Engineer: A helical tryptophan, with several binder side chains gathered around it, marks this site on the Schizosaccharomyces pombe CTO1 family protein C17G9.12c.

The target sequence is MLYIVDFDETITTYDTIHLLAEAVNKPEEWSVISDKYWQEYLAWREALPHSTTLTSYLPLLGGSRYLEEASIKRIEKSQYFSGLSEGALDNIVQLITLRAGFVEFINALVPDLRVSKTIFHVLSVNWSARVIEQTLLHHTDLTADLLCVHANDFDFDTSTNTTNGRILARNASSLLMNSTDKVREFRRIVQTDAVSSPLNVVYIGDSPTDFGCLQISPISILMRSNQKYYDILSRFEDVQLVDISEFPVQKAVPGKKIIYTCSDWCAIQKAFLA

The starting nanobody is EVQLVESGGGLVQPGGSLRLSCAASGFTVSSNYMSWVRQAPGKGLEWIGRIYTSGRTSYNPSLKSLVTISRDNSKNTLYLQMNSLRAEDTATYYCARSHWYRTDSDYWGQGTTVTVSS

In silico complex, binder last:
Amino acid sequence: MLYIVDFDETITTYDTIHLLAEAVNKPEEWSVISDKYWQEYLAWREALPHSTTLTSYLPLLGGSRYLEEASIKRIEKSQYFSGLSEGALDNIVQLITLRAGFVEFINALVPDLRVSKTIFHVLSVNWSARVIEQTLLHHTDLTADLLCVHANDFDFDTSTNTTNGRILARNASSLLMNSTDKVREFRRIVQTDAVSSPLNVVYIGDSPTDFGCLQISPISILMRSNQKYYDILSRFEDVQLVDISEFPVQKAVPGKKIIYTCSDWCAIQKAFLA
Amino acid sequence: EVQLVESGGGLVQPGGSLRLSCAASGFTVSSNYMSWVRQAPGKGLEWIGRIYTSGRTSYNPSLKSLVTISRDNSKNTLYLQMNSLRAEDTATYYCARSHWYRTDSDYWGQGTTVTVSS
């Protein structure tokens, strides 16, 4: 089984990107950047047309790239994330809580990871691959050789051993900002690590940034972090939502993508590792 | 499940004051960025302000002197205090859980209508 898993609100209970901004402790500078993004987002959201299919919805999500890029450019130009130590980033790990059942699931998976019977990847639009890695290494039996994180990361100035204010791609061909970027990297991961058929690939995510990967993965799981995201998918004519307790469904409805749903990792463990 | 329920709207006289409430369930208000947004009849969305996880607030400069955003963490409730109301403040007022650079991840209440009229 090849697992490709989102981080924020899929592995974690909360979105963690705000913790990165708060670690800088420049709240006035941050509000200027974040409020500008929110205003641009409101304009984009108001213009968003109605969609009846996941297939038509995904290109509309890709249309947000310009405002995502503009926000990262403002962050870099302001040097907002300049001067963070590794220790400051590692302290954020103490503030992160994991979704129920994740630690038990991943620790049960470790023996199969060591013999390459299973592979585990994180795929995230988060800005710190370091925080993702440290969270997983500190809270689970994972070791660095069993884990691959595909995300953005802060670049470091080697002369000061602190961040230099840039956000770079890590284990990815370019920055990860939206659903289209996640699909690009999902395909690259599958091509690199495909020792088995695509039917052995599982994608697990919670939000619209995951919906592209949920559409194309052989096995797709929506972690129910928010009723809005479930409701968006449930309205699509080309999607069939099925509780993970019914895994595996014998026959899909013609023309519909099966996406399994669950609320925690205990349900995934029962379905896949029982 | 995530729910946002606005209340406290209604008819007010020009120059009056009103406090809107937004009761949240299914998530913790103090762990998220929360916003107030309004929409006047036939107009686009207008951002009013935001409260950050730290409790810091920021406001649309055109409304800054007229509004105050607060929260009560024990009740998981967001508030919008509005003063010196004018006819142009007639709108539907929404509270929203703002997303962190994750497109279409925001969540909105159904809104509450404020009418400023003599």

Analyst: All structures and outcomes here are computed, not measured. That tryptophan is target W38, contacted by binder S35, W47, R50, S98, D106 and W108. From the binder's CDR3 loop, R102 forms salt bridges with an acidic cluster on the target: E9, D15 and D206.

Engineer: Do S98V, H99Q and D104G, all in CDR3, increase binding, decrease it or leave it unchanged?

Analyst: They decrease predicted binding. Binder G104 gives up the aspartate's salt bridge to target K228 and contacts with Y57 and P208. Binder Q99 trades packing against target Y37 and Y41 for a hydrogen bond to E9, while V98 still meets target W38. No single substitution can be blamed.

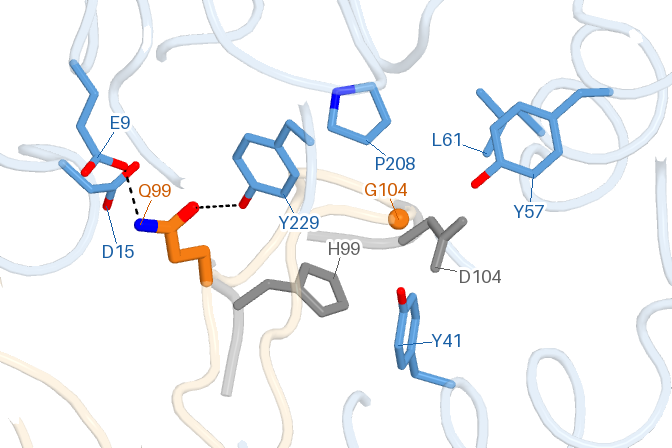
D104G and H99Q near target E9, Y41 and Y57, with old side chains gray, new ones orange and target residues blue. Throughout, dashed lines are the polar contacts of just the one model drawn; the discussion ignores those that don't recur across predictions.

Engineer: Do S98M, Y101L, D106V and Y107T leave affinity intact?

Analyst: Yes, predicted affinity is about the same. Binder V106 lacks the salt bridges to target R45 and K228, and T107 makes little contact. However, the pose shifts, and binder M98 and L101 both lie against target S34 and Y37, which may compensate. The starting sequence remains the working design.

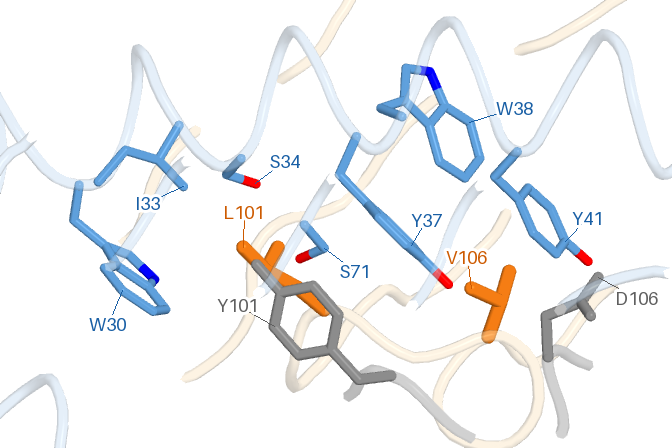
Y101L and D106V with target W30, Y37, W38 and Y41.

Engineer: True or false: N32H, R56S and D104G make a weaker binder.

Analyst: True, it is predicted to be far weaker. Beforehand, binder N32 has no steady contact, R56 hydrogen-bonds to target S31, and D104 pairs with target K228. The variant cannot be placed reliably, so there are no new contacts to interpret.

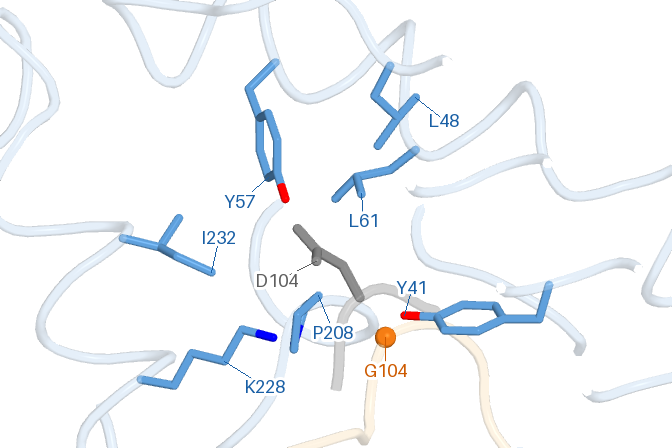
D104G with target Y41, Y57, P208 and K228.

Engineer: What is the expected outcome of R50W, H99F and W100R?

Analyst: Probably greatly diminished binding, with no dependable pose. The original side chains all engage the target: R50 at its S34 and W38, H99 at its Y37 and Y41, and W100 around its I17 and W30. Added bulk or charge may fit poorly, but the effects are inseparable.

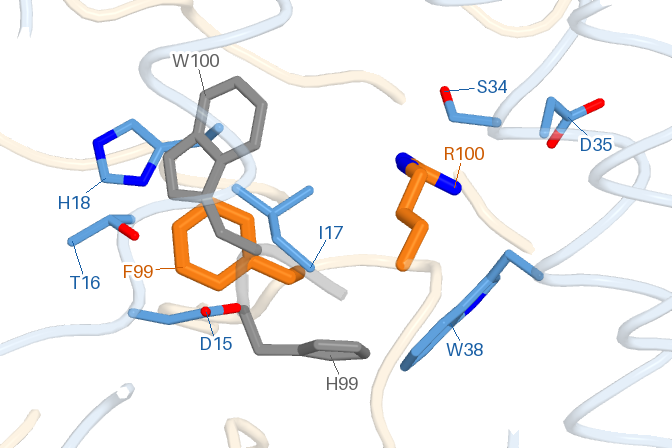
W100R and H99F with target D15, I17, H18 and W38.

Engineer: How would you classify the effect of S54R, R56S, H99Q and D104G?

Analyst: Predicted binding increases slightly, making this the working design. In CDR2, previously idle position 54 now reaches target E22 and hydrogen-bonds to N25, while binder S56, Q99 and G104 make less contact than their predecessors. A positive charge near a glutamate may help. Evidently the other three substitutions, each seen in a weaker variant, are tolerable in this combination.

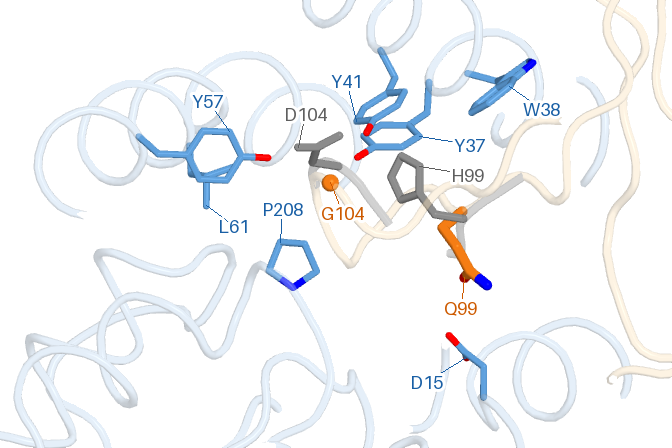
D104G and H99Q with target Y37, W38 and Y41.

Engineer: Does R54N leave affinity intact?

Analyst: Yes, modelled affinity holds, though the substitution is not kept. The asparagine loses target E22 and N25 and only grazes P27. That argues against crediting the arginine alone for the previous gain, although binder T53 now rests against target E22 and may compensate.

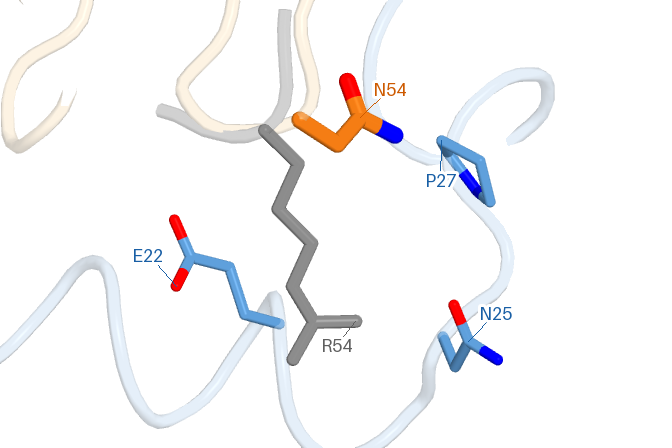
R54N with target E22, N25 and P27.

Engineer: True or false: W100S with S105K weakens binding.

Analyst: False; predicted binding barely shifts, and the working design stays. Binder S100 retains only target W30 from a broad, largely aromatic patch. Binder K105 gains salt bridges to target E9 and D206, while binder R102 loses its bridge to E9. Gains and losses may cancel.

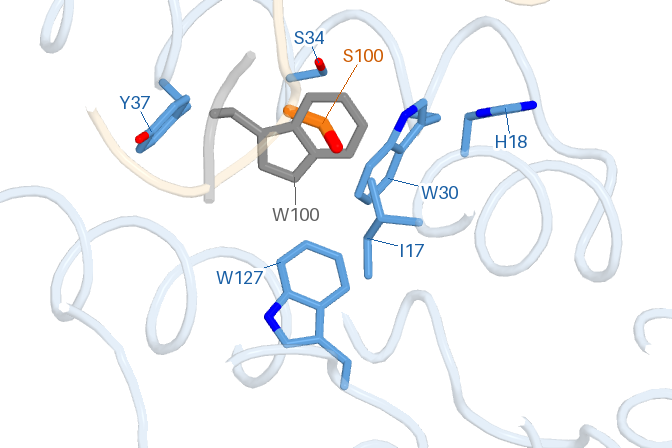
W100S with target I17, H18, W30 and W127.

Engineer: What should we expect from R54K and Y101W?

Analyst: Probably improved binding, and both carry forward. Binder K54 stays against target E22. Binder W101 keeps the tyrosine's packing with target I17 and W127, drops D15 and V125, and adds a backbone hydrogen bond to Y37. The indole may suit those hydrophobic neighbours, but neither substitution is isolated.

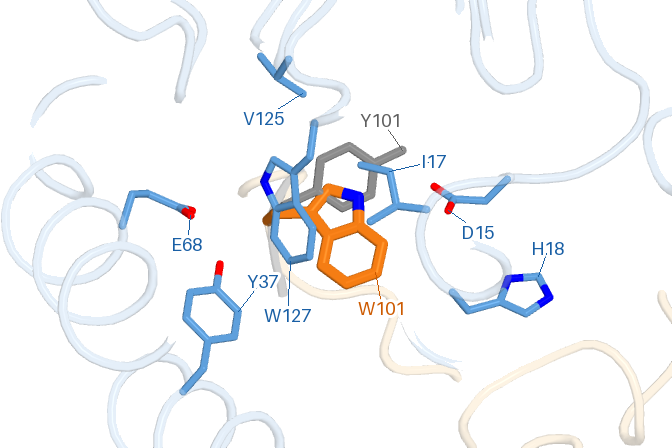
Y101W with target D15, I17, Y37 and W127.

Engineer: Is binding increased, decreased or unchanged with W101A and S105K?

Analyst: Decreased, by prediction. Binder A101 loses target I17 and W127 and meets Y41 instead. Binder K105 gains salt bridges to the whole acidic cluster, yet these apparently do not offset the losses, perhaps because burying charge also carries a cost.

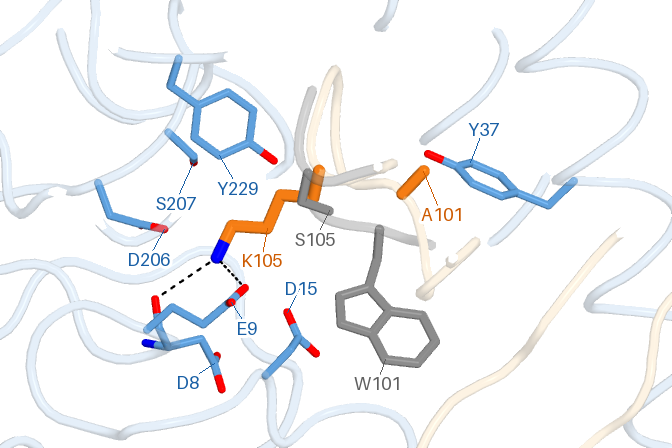
W101A and S105K with target E9, D15, Y37 and D206.

Engineer: Does affinity survive K54S, W101Y and S105K?

Analyst: No, predicted affinity drops sharply. The substitutions replace side chains touching target E22, I17, W127 and Y229, but no trustworthy pose emerges, so contacts cannot explain the size of the drop.

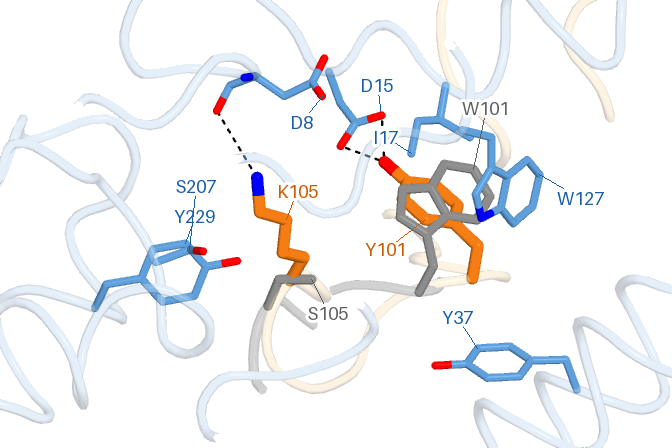
W101Y and S105K with target D15, I17, W127 and Y229.

Engineer: True or false: W101S and R102S make the binder weaker.

Analyst: False; computed binding hardly moves, and neither is kept. Binder S101 exchanges target I17 and W127 for Y41. Binder S102 abandons the acidic cluster and hydrogen-bonds to target E68 and Y37. New CDR1 contacts with target Y14 and H18 may compensate, so even prominent salt bridges can be dispensable.

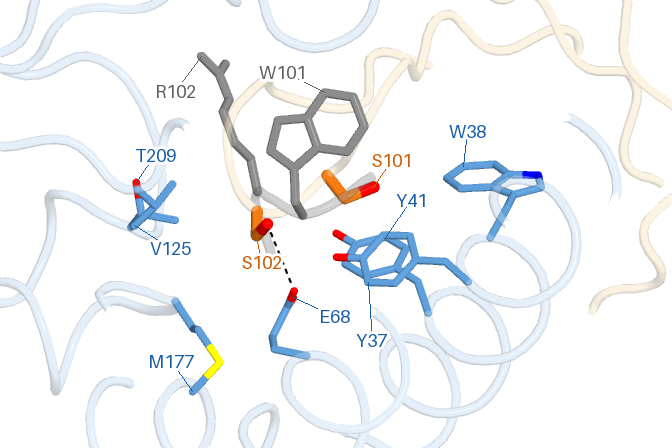
R102S and W101S with target Y37, Y41, E68 and T209.

Engineer: What is the likely result of K54S, Q99M and W101Y?

Analyst: Probably diminished binding. Binder S54 loses target E22, while M99 touches target D15 as the glutamine does. Binder Y101 still sits against target I17 and W127 but lacks the backbone hydrogen bond to Y37. Either loss could contribute.

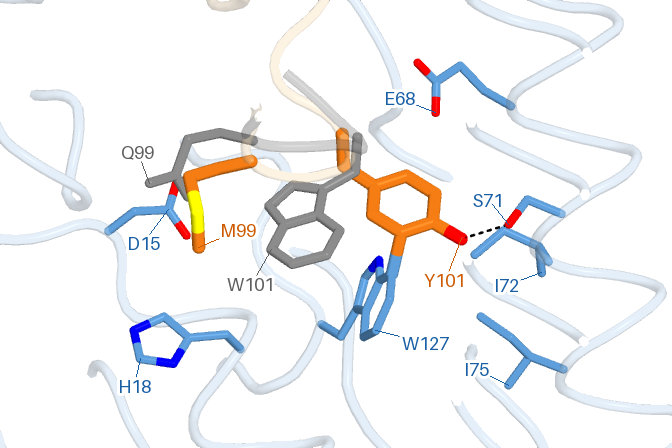
W101Y and Q99M with target D15, I72 and W127.

Engineer: Classify the effect of Y33V, in CDR1.

Analyst: A large predicted decrease. The valine still touches target H18 but cannot supply the tyrosine's hydrogen bond to target W30, and binder S35 loses hold of target W38. As the only substitution, it suggests that the tyrosine's reach and hydroxyl help seat the binder.

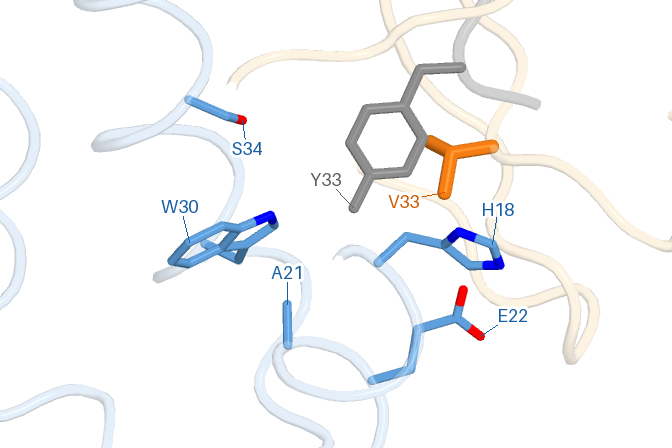
Y33V with target H18, E22 and W30.

Engineer: Do W100V and W101A leave affinity as it is?

Analyst: No, predicted affinity actually increases, and both are kept. Binder V100 retains target W30 and W127, gives up Y37 and gains I17 and H18. Binder A101 keeps only target W127, while binder Y33 adds a hydrogen bond to target E22 and packing with W30. Smaller nonpolar side chains may let the loop settle better. Since W101A also appears in a weaker variant, its value seems to depend on context.

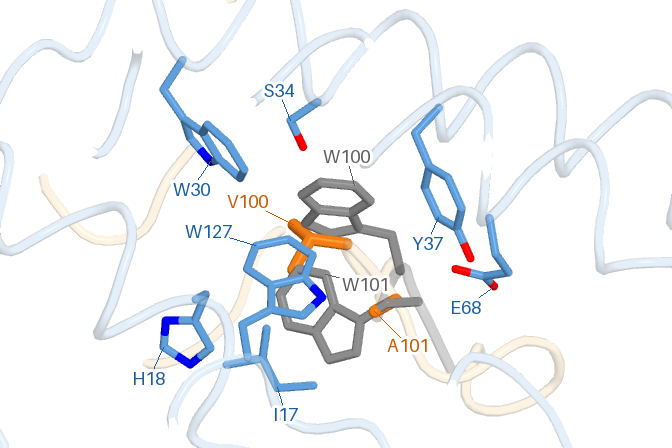
W100V and W101A with target I17, H18, W30 and W127.

Engineer: Which design is best overall?

Analyst: This last variant, predicted to bind far better than the start, with a confidently modelled interface. It carries S54K, R56S, H99Q, W100V, Y101A and D104G.

Its sequence is EVQLVESGGGLVQPGGSLRLSCAASGFTVSSNYMSWVRQAPGKGLEWIGRIYTKGSTSYNPSLKSLVTISRDNSKNTLYLQMNSLRAEDTATYYCARSQVARTGSDYWGQGTTVTVSS

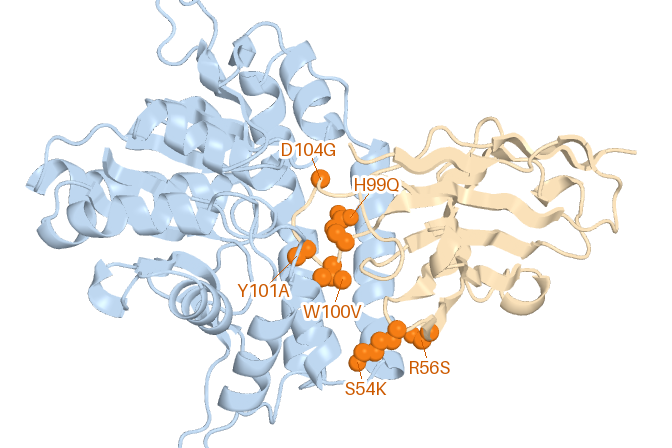
The final complex, with the target pale blue, the binder pale orange and side chains that differ from the start as orange spheres.

Engineer: What does this target want from a binder?

Analyst: The predictions most clearly favor tyrosine over valine at binder position 33, facing target H18, E22 and W30. They also favor a compact nonpolar pair at 100 and 101 against the target patch around W127. Binder W47 and W108 provide aromatic packing on target W38 and L42, though neither is varied.

In the best model, binder R102 meets the acidic cluster and D106 pairs with target R45 and K228, yet each is replaceable alongside other substitutions. Position 54 accepts arginine, asparagine or lysine.

The predictions discourage combining R50W, H99F and W100R, and give no reason to add lysine at 105: despite its extra salt bridges where a pose is available, no variant carrying it improves predicted binding.